Nanobody variants against a thioesterase domain-containing protein

The site on this thioesterase domain-containing protein posed a problem of mixed chemistry. It consisted mostly of β-strands, on which leucine and valine side chains lay among threonines and charged residues. A binder had to cover the nonpolar patches while leaving nearby charges either paired or exposed to water.

Target sequence: MTEDALAYVQRRGLGALAEKMAIEMLEFTIERAVARMPVAGNTQPADLLHGGAYMVLGESLGSMSANLHAGEGRLAVGIEINASHTRSATSGYVTGVCTPIHLGRTLTTHEIAVTDDQGRHCSTIRITNLIKER

Starting nanobody (VHH) sequence: QVQLVESGGGVVQPGRSLRLSCAASGFTSSIFLMGWYRQAPGKQRELVASIAVRVGTTNYADSVKGRFTISRDNSKNTMYLQMNSLKPEDTAVYYCATLPVIGRRAQYYWGQGTQVTVSS

All structures here were computed, and every effect on binding was a judgment drawn from a prediction model's assessment of the interface, not a measurement. Residues were numbered sequentially along each chain, without an antibody scheme. Each step was made on, and compared with, the best design so far, called the template.

Step 1 made the substitution Y108A in CDR3, where the tyrosine had hydrogen-bonded to target R36 and rested against target D117. The variant was predicted to bind much more weakly. It could not be placed reliably on the target, probably because a methyl group replaced neither the ring's surface nor the hydroxyl's reach. The starting design remained the template.

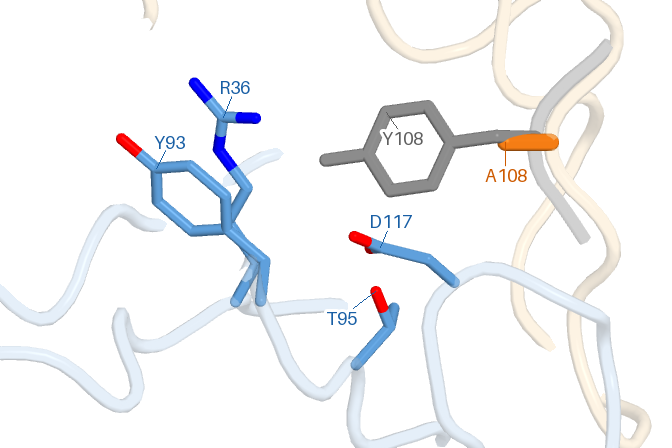
Y108A overlaid on the template's pose near target R36, Y93, T95 and D117, with the old side chain gray, the new one orange and target residues blue. These views use one predicted model apiece and draw its polar contacts as dashes; the text goes by what most predictions agree on, which may be fewer bonds.

Step 2 combined V55L in CDR2 with R105T and Q107R in CDR3. Binder V55 had touched target L6 and L26, while R105 had hydrogen-bonded to the backbone of target G119 and Q107 had lain against that glycine. The set was predicted to be beneficial and became the template. L55 now met target L6 and M25, T105 sat against target G119, and R107 covered target Q118 and G119. Binder Y108 also gained a backbone-to-backbone hydrogen bond with target D117. Better nonpolar packing or a better seated CDR3 could have explained the gain, but no substitution was tested alone.

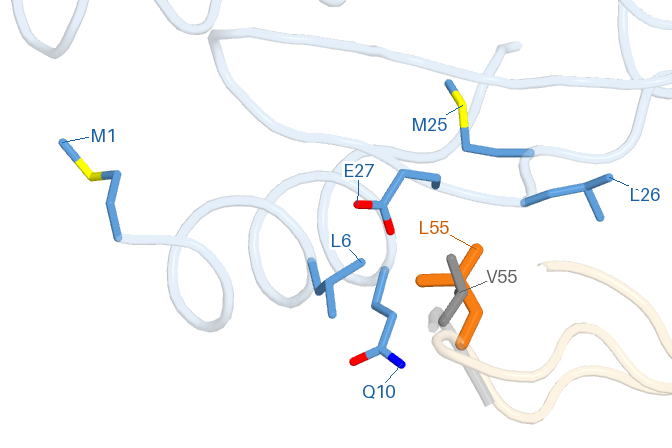
V55L with target L6, Q10, M25, L26 and E27.

Step 3 tried L33I in CDR1, at a leucine that lay against target L26 and R36. This was predicted to be strongly deleterious, and no dependable binding geometry emerged. Isoleucine has the same volume but branches closer to the backbone, which suggested that shape mattered here as well as hydrophobicity.

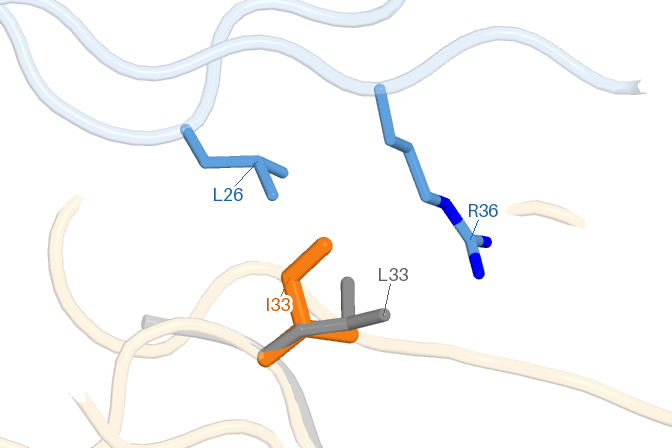
L33I overlaid on the template's pose beside target L26 and R36.

Step 4 introduced T105N, replacing the CDR3 threonine next to target G119. Predicted binding fell sharply, and the new contacts could not be assigned. The amide may have fitted poorly against the target loop, although the arginine of the starting design showed that threonine was not the only residue compatible with a modelled complex.

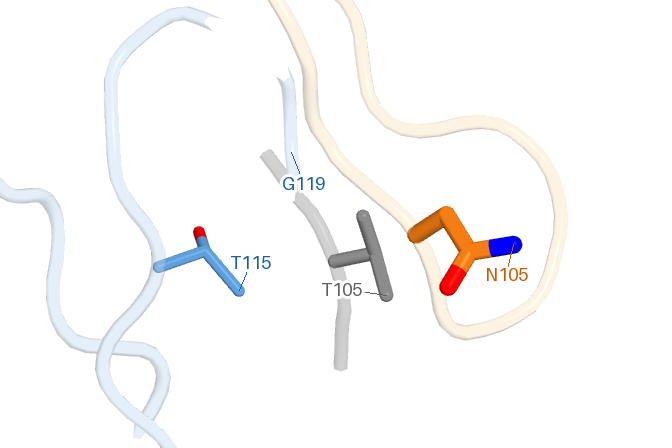
T105N overlaid on the template's pose beside target T115 and G119.

Step 5 brought together L55V, V101T and Y108M. Binder L55 had contacted target L6 and M25, V101 had covered target V34 and V97, and Y108 had bonded to target R36 and D117. The combination was predicted to be highly deleterious, leaving the nanobody's position uncertain. A hydroxyl facing two valines and the loss of tyrosine's hydrogen bond to the arginine were both plausible costs, but their shares could not be separated.

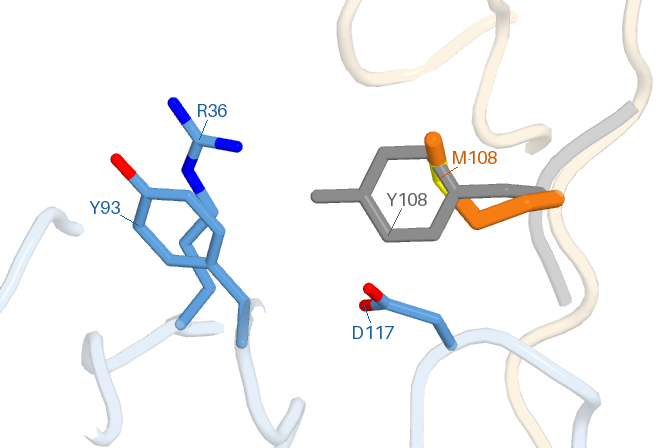
Y108M overlaid on the template's pose near target R36, Y93 and D117.

Step 6 made G103W in CDR3, where the glycine had only grazed target R32 and V97. The model predicted far weaker binding and did not settle on a complex. There may have been no room for an indole, or the loop may have needed glycine's backbone freedom.

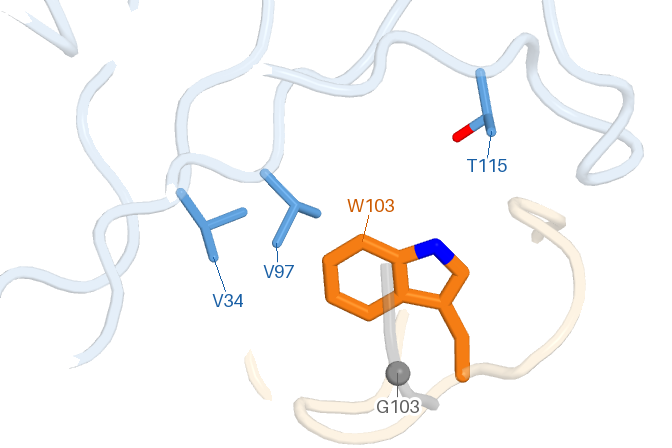
G103W overlaid on the template's pose near target V34, V97 and T115.

Step 7 combined S50F, L55P and G103E. In CDR2, S50 had hydrogen-bonded to target R36 and L55 had touched target L6 and M25, while G103 in CDR3 had skimmed target R32 and V97. A large deleterious effect was predicted, with no trustworthy arrangement of the chains. Crowding at the arginine, a proline-constrained backbone or a new charge near the valine could each have contributed.

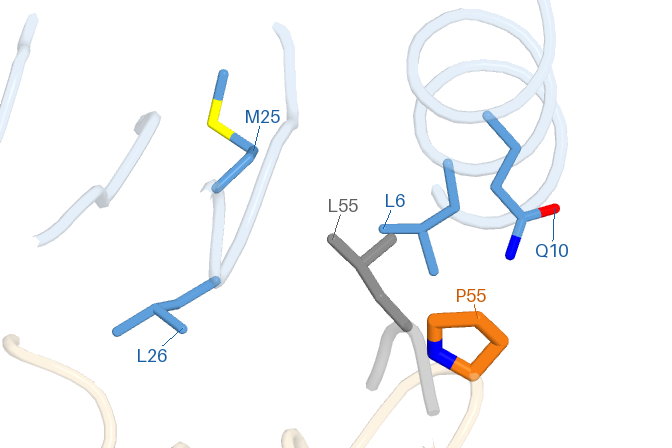
L55P overlaid on the template's pose near target L6, Q10, M25 and L26.

Step 8 tested Y108L, at the tyrosine that linked target R36 and D117. This variant was predicted to bind much more weakly, and its interface was unresolved. Taken with the alanine result, it suggested that aliphatic bulk could not stand in for a ring carrying a hydrogen-bonding tip.

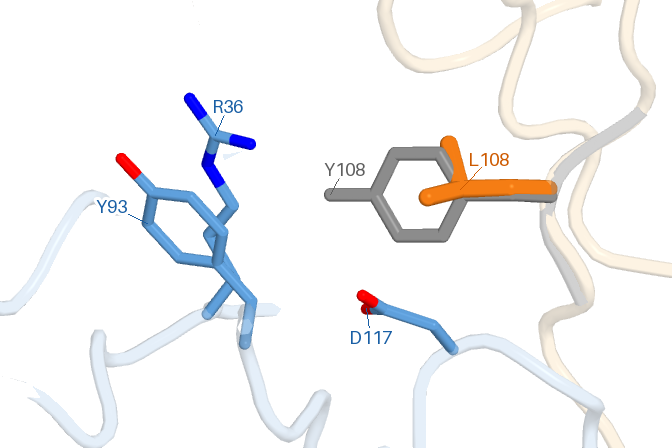
Y108L overlaid on the template's pose near target R36, Y93 and D117.

Step 9 made S50A, removing only the CDR2 hydroxyl that bonded to target R36. The substitution was predicted to be severely deleterious, and the nanobody had no clear placement. In the starting complex, binder Y37, S50 and Y108 had all hydrogen-bonded to that arginine. A partly enclosed guanidinium needs partners to replace water, so losing even one was probably costly.

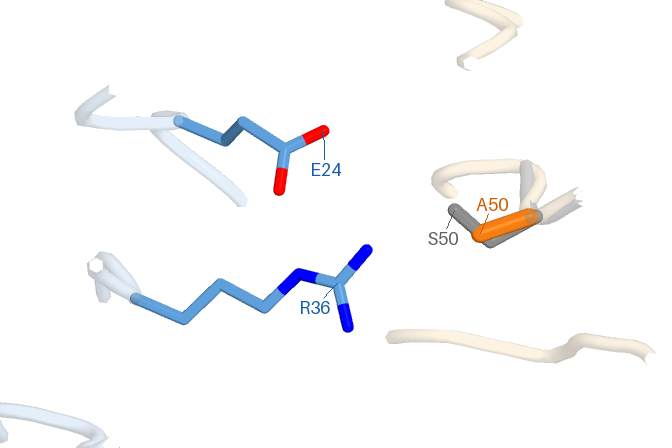
S50A overlaid on the template's pose beside target E24 and R36.

Step 10 joined S50E, R104Q and Y108H. Binder S50 and Y108 had shared target R36, Y108 had also held target D117, and R104 had formed a salt bridge with target E111. Much weaker binding was predicted, without a reliable complex to inspect. Glutamate could in principle pair with the arginine, but any such benefit was apparently outweighed by its greater length, the shorter ring at 108 or the lost salt bridge.

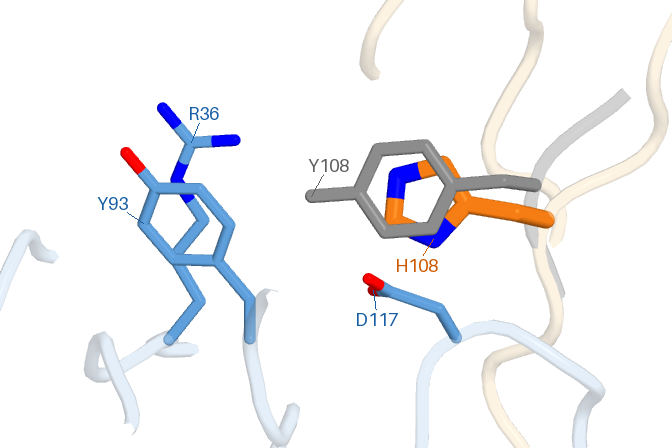
Y108H with target R36, Y93 and D117.

Step 11 tried T105L at the binder threonine beside target G119. It was predicted to be strongly deleterious and gave no interpretable contacts. Leucine and asparagine both branch at the γ-carbon, unlike threonine and arginine, so an awkward shape may have been their common problem.

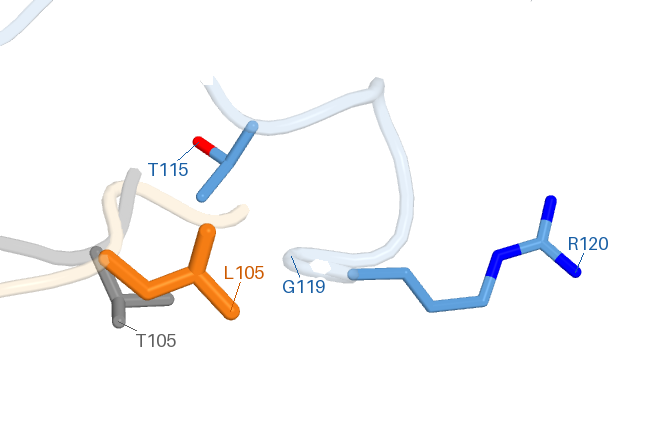
T105L overlaid on the template's pose near target T115, G119 and R120.

Step 12 changed one residue in each CDR, with F32N, A52Q and R104I. Binder F32 had lain across target E27, R32 and V34, A52 had brushed target M25 and L26, and R104 had paired with target E111. The variant was predicted to bind far more weakly, in no well-defined orientation. Lost nonpolar surface, crowding at 52 and a missing ion pair were all possible causes.

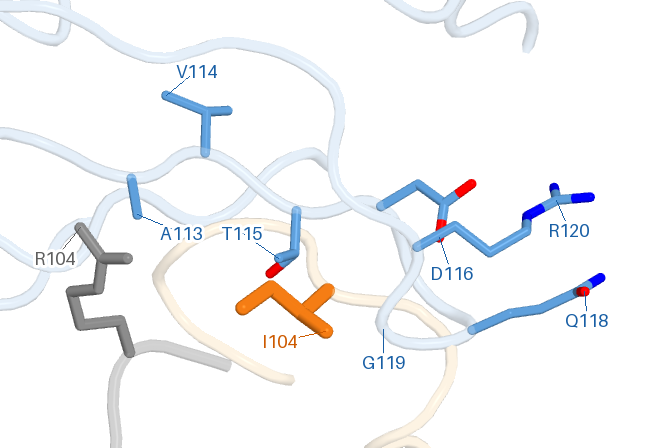
R104I overlaid on the template's pose near target A113, T115, Q118 and G119.

Step 13 made V53T in CDR2, at a valine with no consistent target contact. This variant was predicted to bind more tightly and was carried forward as the template. The threonine made no lasting contact either, so the contacts did not explain the improvement.

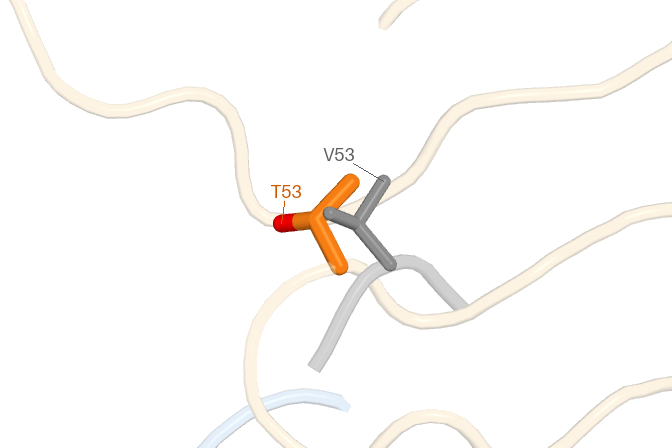
V53T, with no target residue near enough to be drawn.

Step 14 introduced L99Y in CDR3, where the leucine had rested on target T95. The predicted effect was large and deleterious, and no convincing complex formed. The longer, rigid ring probably did not fit the space that leucine had occupied over the strand.

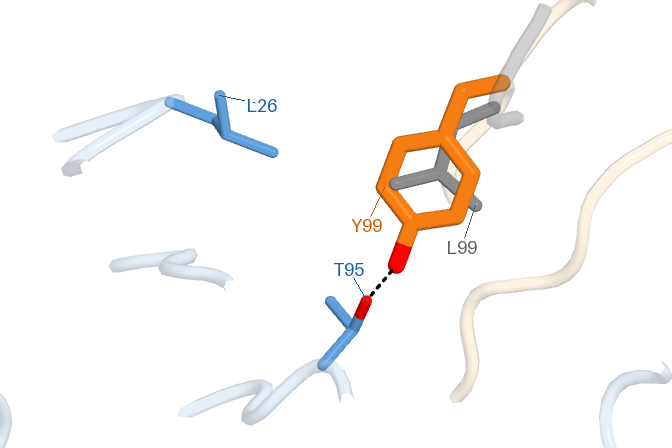
L99Y with target L26 and T95.

Step 15 tested A106W. This CDR3 alanine had touched target T95 while its backbone hydrogen-bonded to target T115. Binding was predicted to be much weaker, with the geometry left in doubt. A backbone held so near the sheet likely left little room for tryptophan.

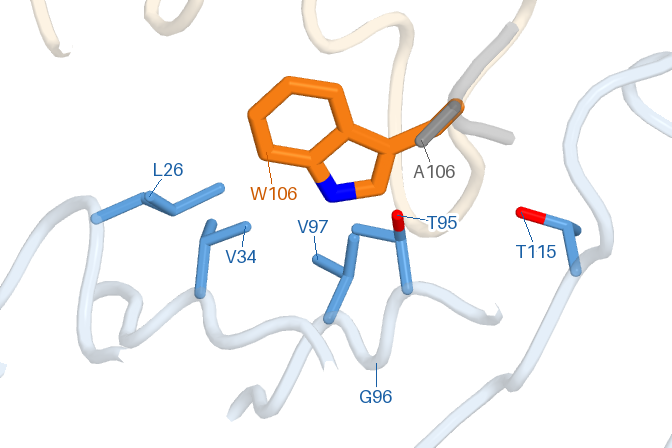
A106W with target V34, T95, V97 and T115.

Step 16 made F32V in CDR1, replacing the ring that had contacted target E27, R32 and V34. The substitution was predicted to be beneficial and entered the template. V32 lay against target L26 and E27, and binder V101 gained contact with target R32. Binder R54 also came near that arginine, a potentially repulsive pairing. The smaller side chain may have let the loops settle well enough to offset it.

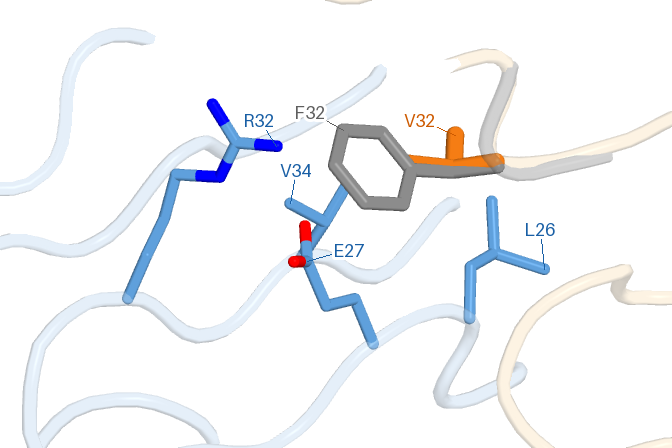
F32V with target L26, E27, R32 and V34.

Step 17 tried L55F in CDR2, where the leucine now touched target L6, M25 and L26. The variant was predicted to bind more weakly, so leucine was retained. Phenylalanine kept those partners and reached target V9 and E27 too, but binder A52 lost its contact with target L26. The ring may have gained its extra surface by lifting the neighboring part of CDR2 away.

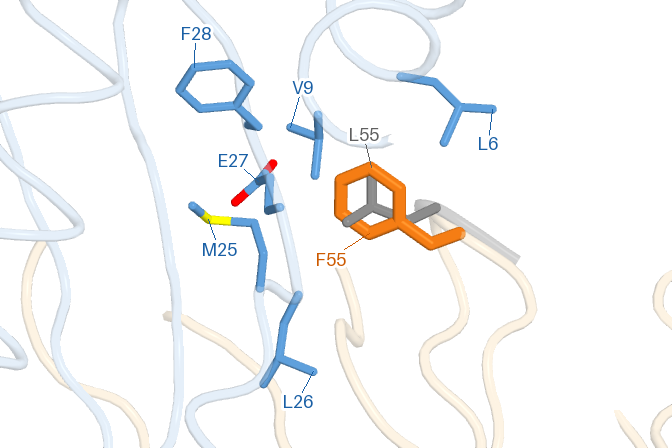
L55F with target L6, V9, M25, L26 and E27.

The best design was the template from step 16, carrying F32V, V53T, V55L, R105T and Q107R. It was predicted to bind much more tightly than the starting design, and its interface was modelled with confidence.

Final sequence: QVQLVESGGGVVQPGRSLRLSCAASGFTSSIVLMGWYRQAPGKQRELVASIATRLGTTNYADSVKGRFTISRDNSKNTMYLQMNSLKPEDTAVYYCATLPVIGRTARYYWGQGTQVTVSS

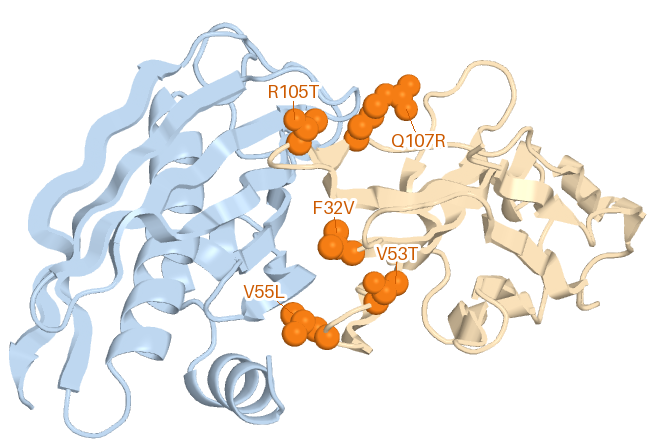
The whole final complex, with the target pale blue, the binder pale orange and the side chains that differ from the start as orange spheres.

Taken together, the predictions favored a binder that surrounded target R36 with hydroxyl groups, from framework Y37, S50 and Y108. Single substitutions supported serine at 50 and tyrosine at 108, while Y37 was never varied. Other modelled polar links joined binder S30 to target R32, N59 to target E24, and R104 to target T99 and E111, though none was tested in isolation. The CDR3 backbone bonded to target T115 and D117, with T105 and R107 lying along the target loop at G119.

Around target L6, M25 and L26, the predictions favored moderately sized aliphatic side chains, namely valine at binder position 32 and leucines at 33 and 55. Binder V101 covered target V34 and V97, and threonine was preferred at binder position 53 for no evident reason. The changes to avoid, by the same predictions, were removing a hydrogen-bond partner of target R36, using isoleucine at binder position 33 or asparagine or leucine at 105, and placing aromatic bulk at 55, 99, 103 or 106.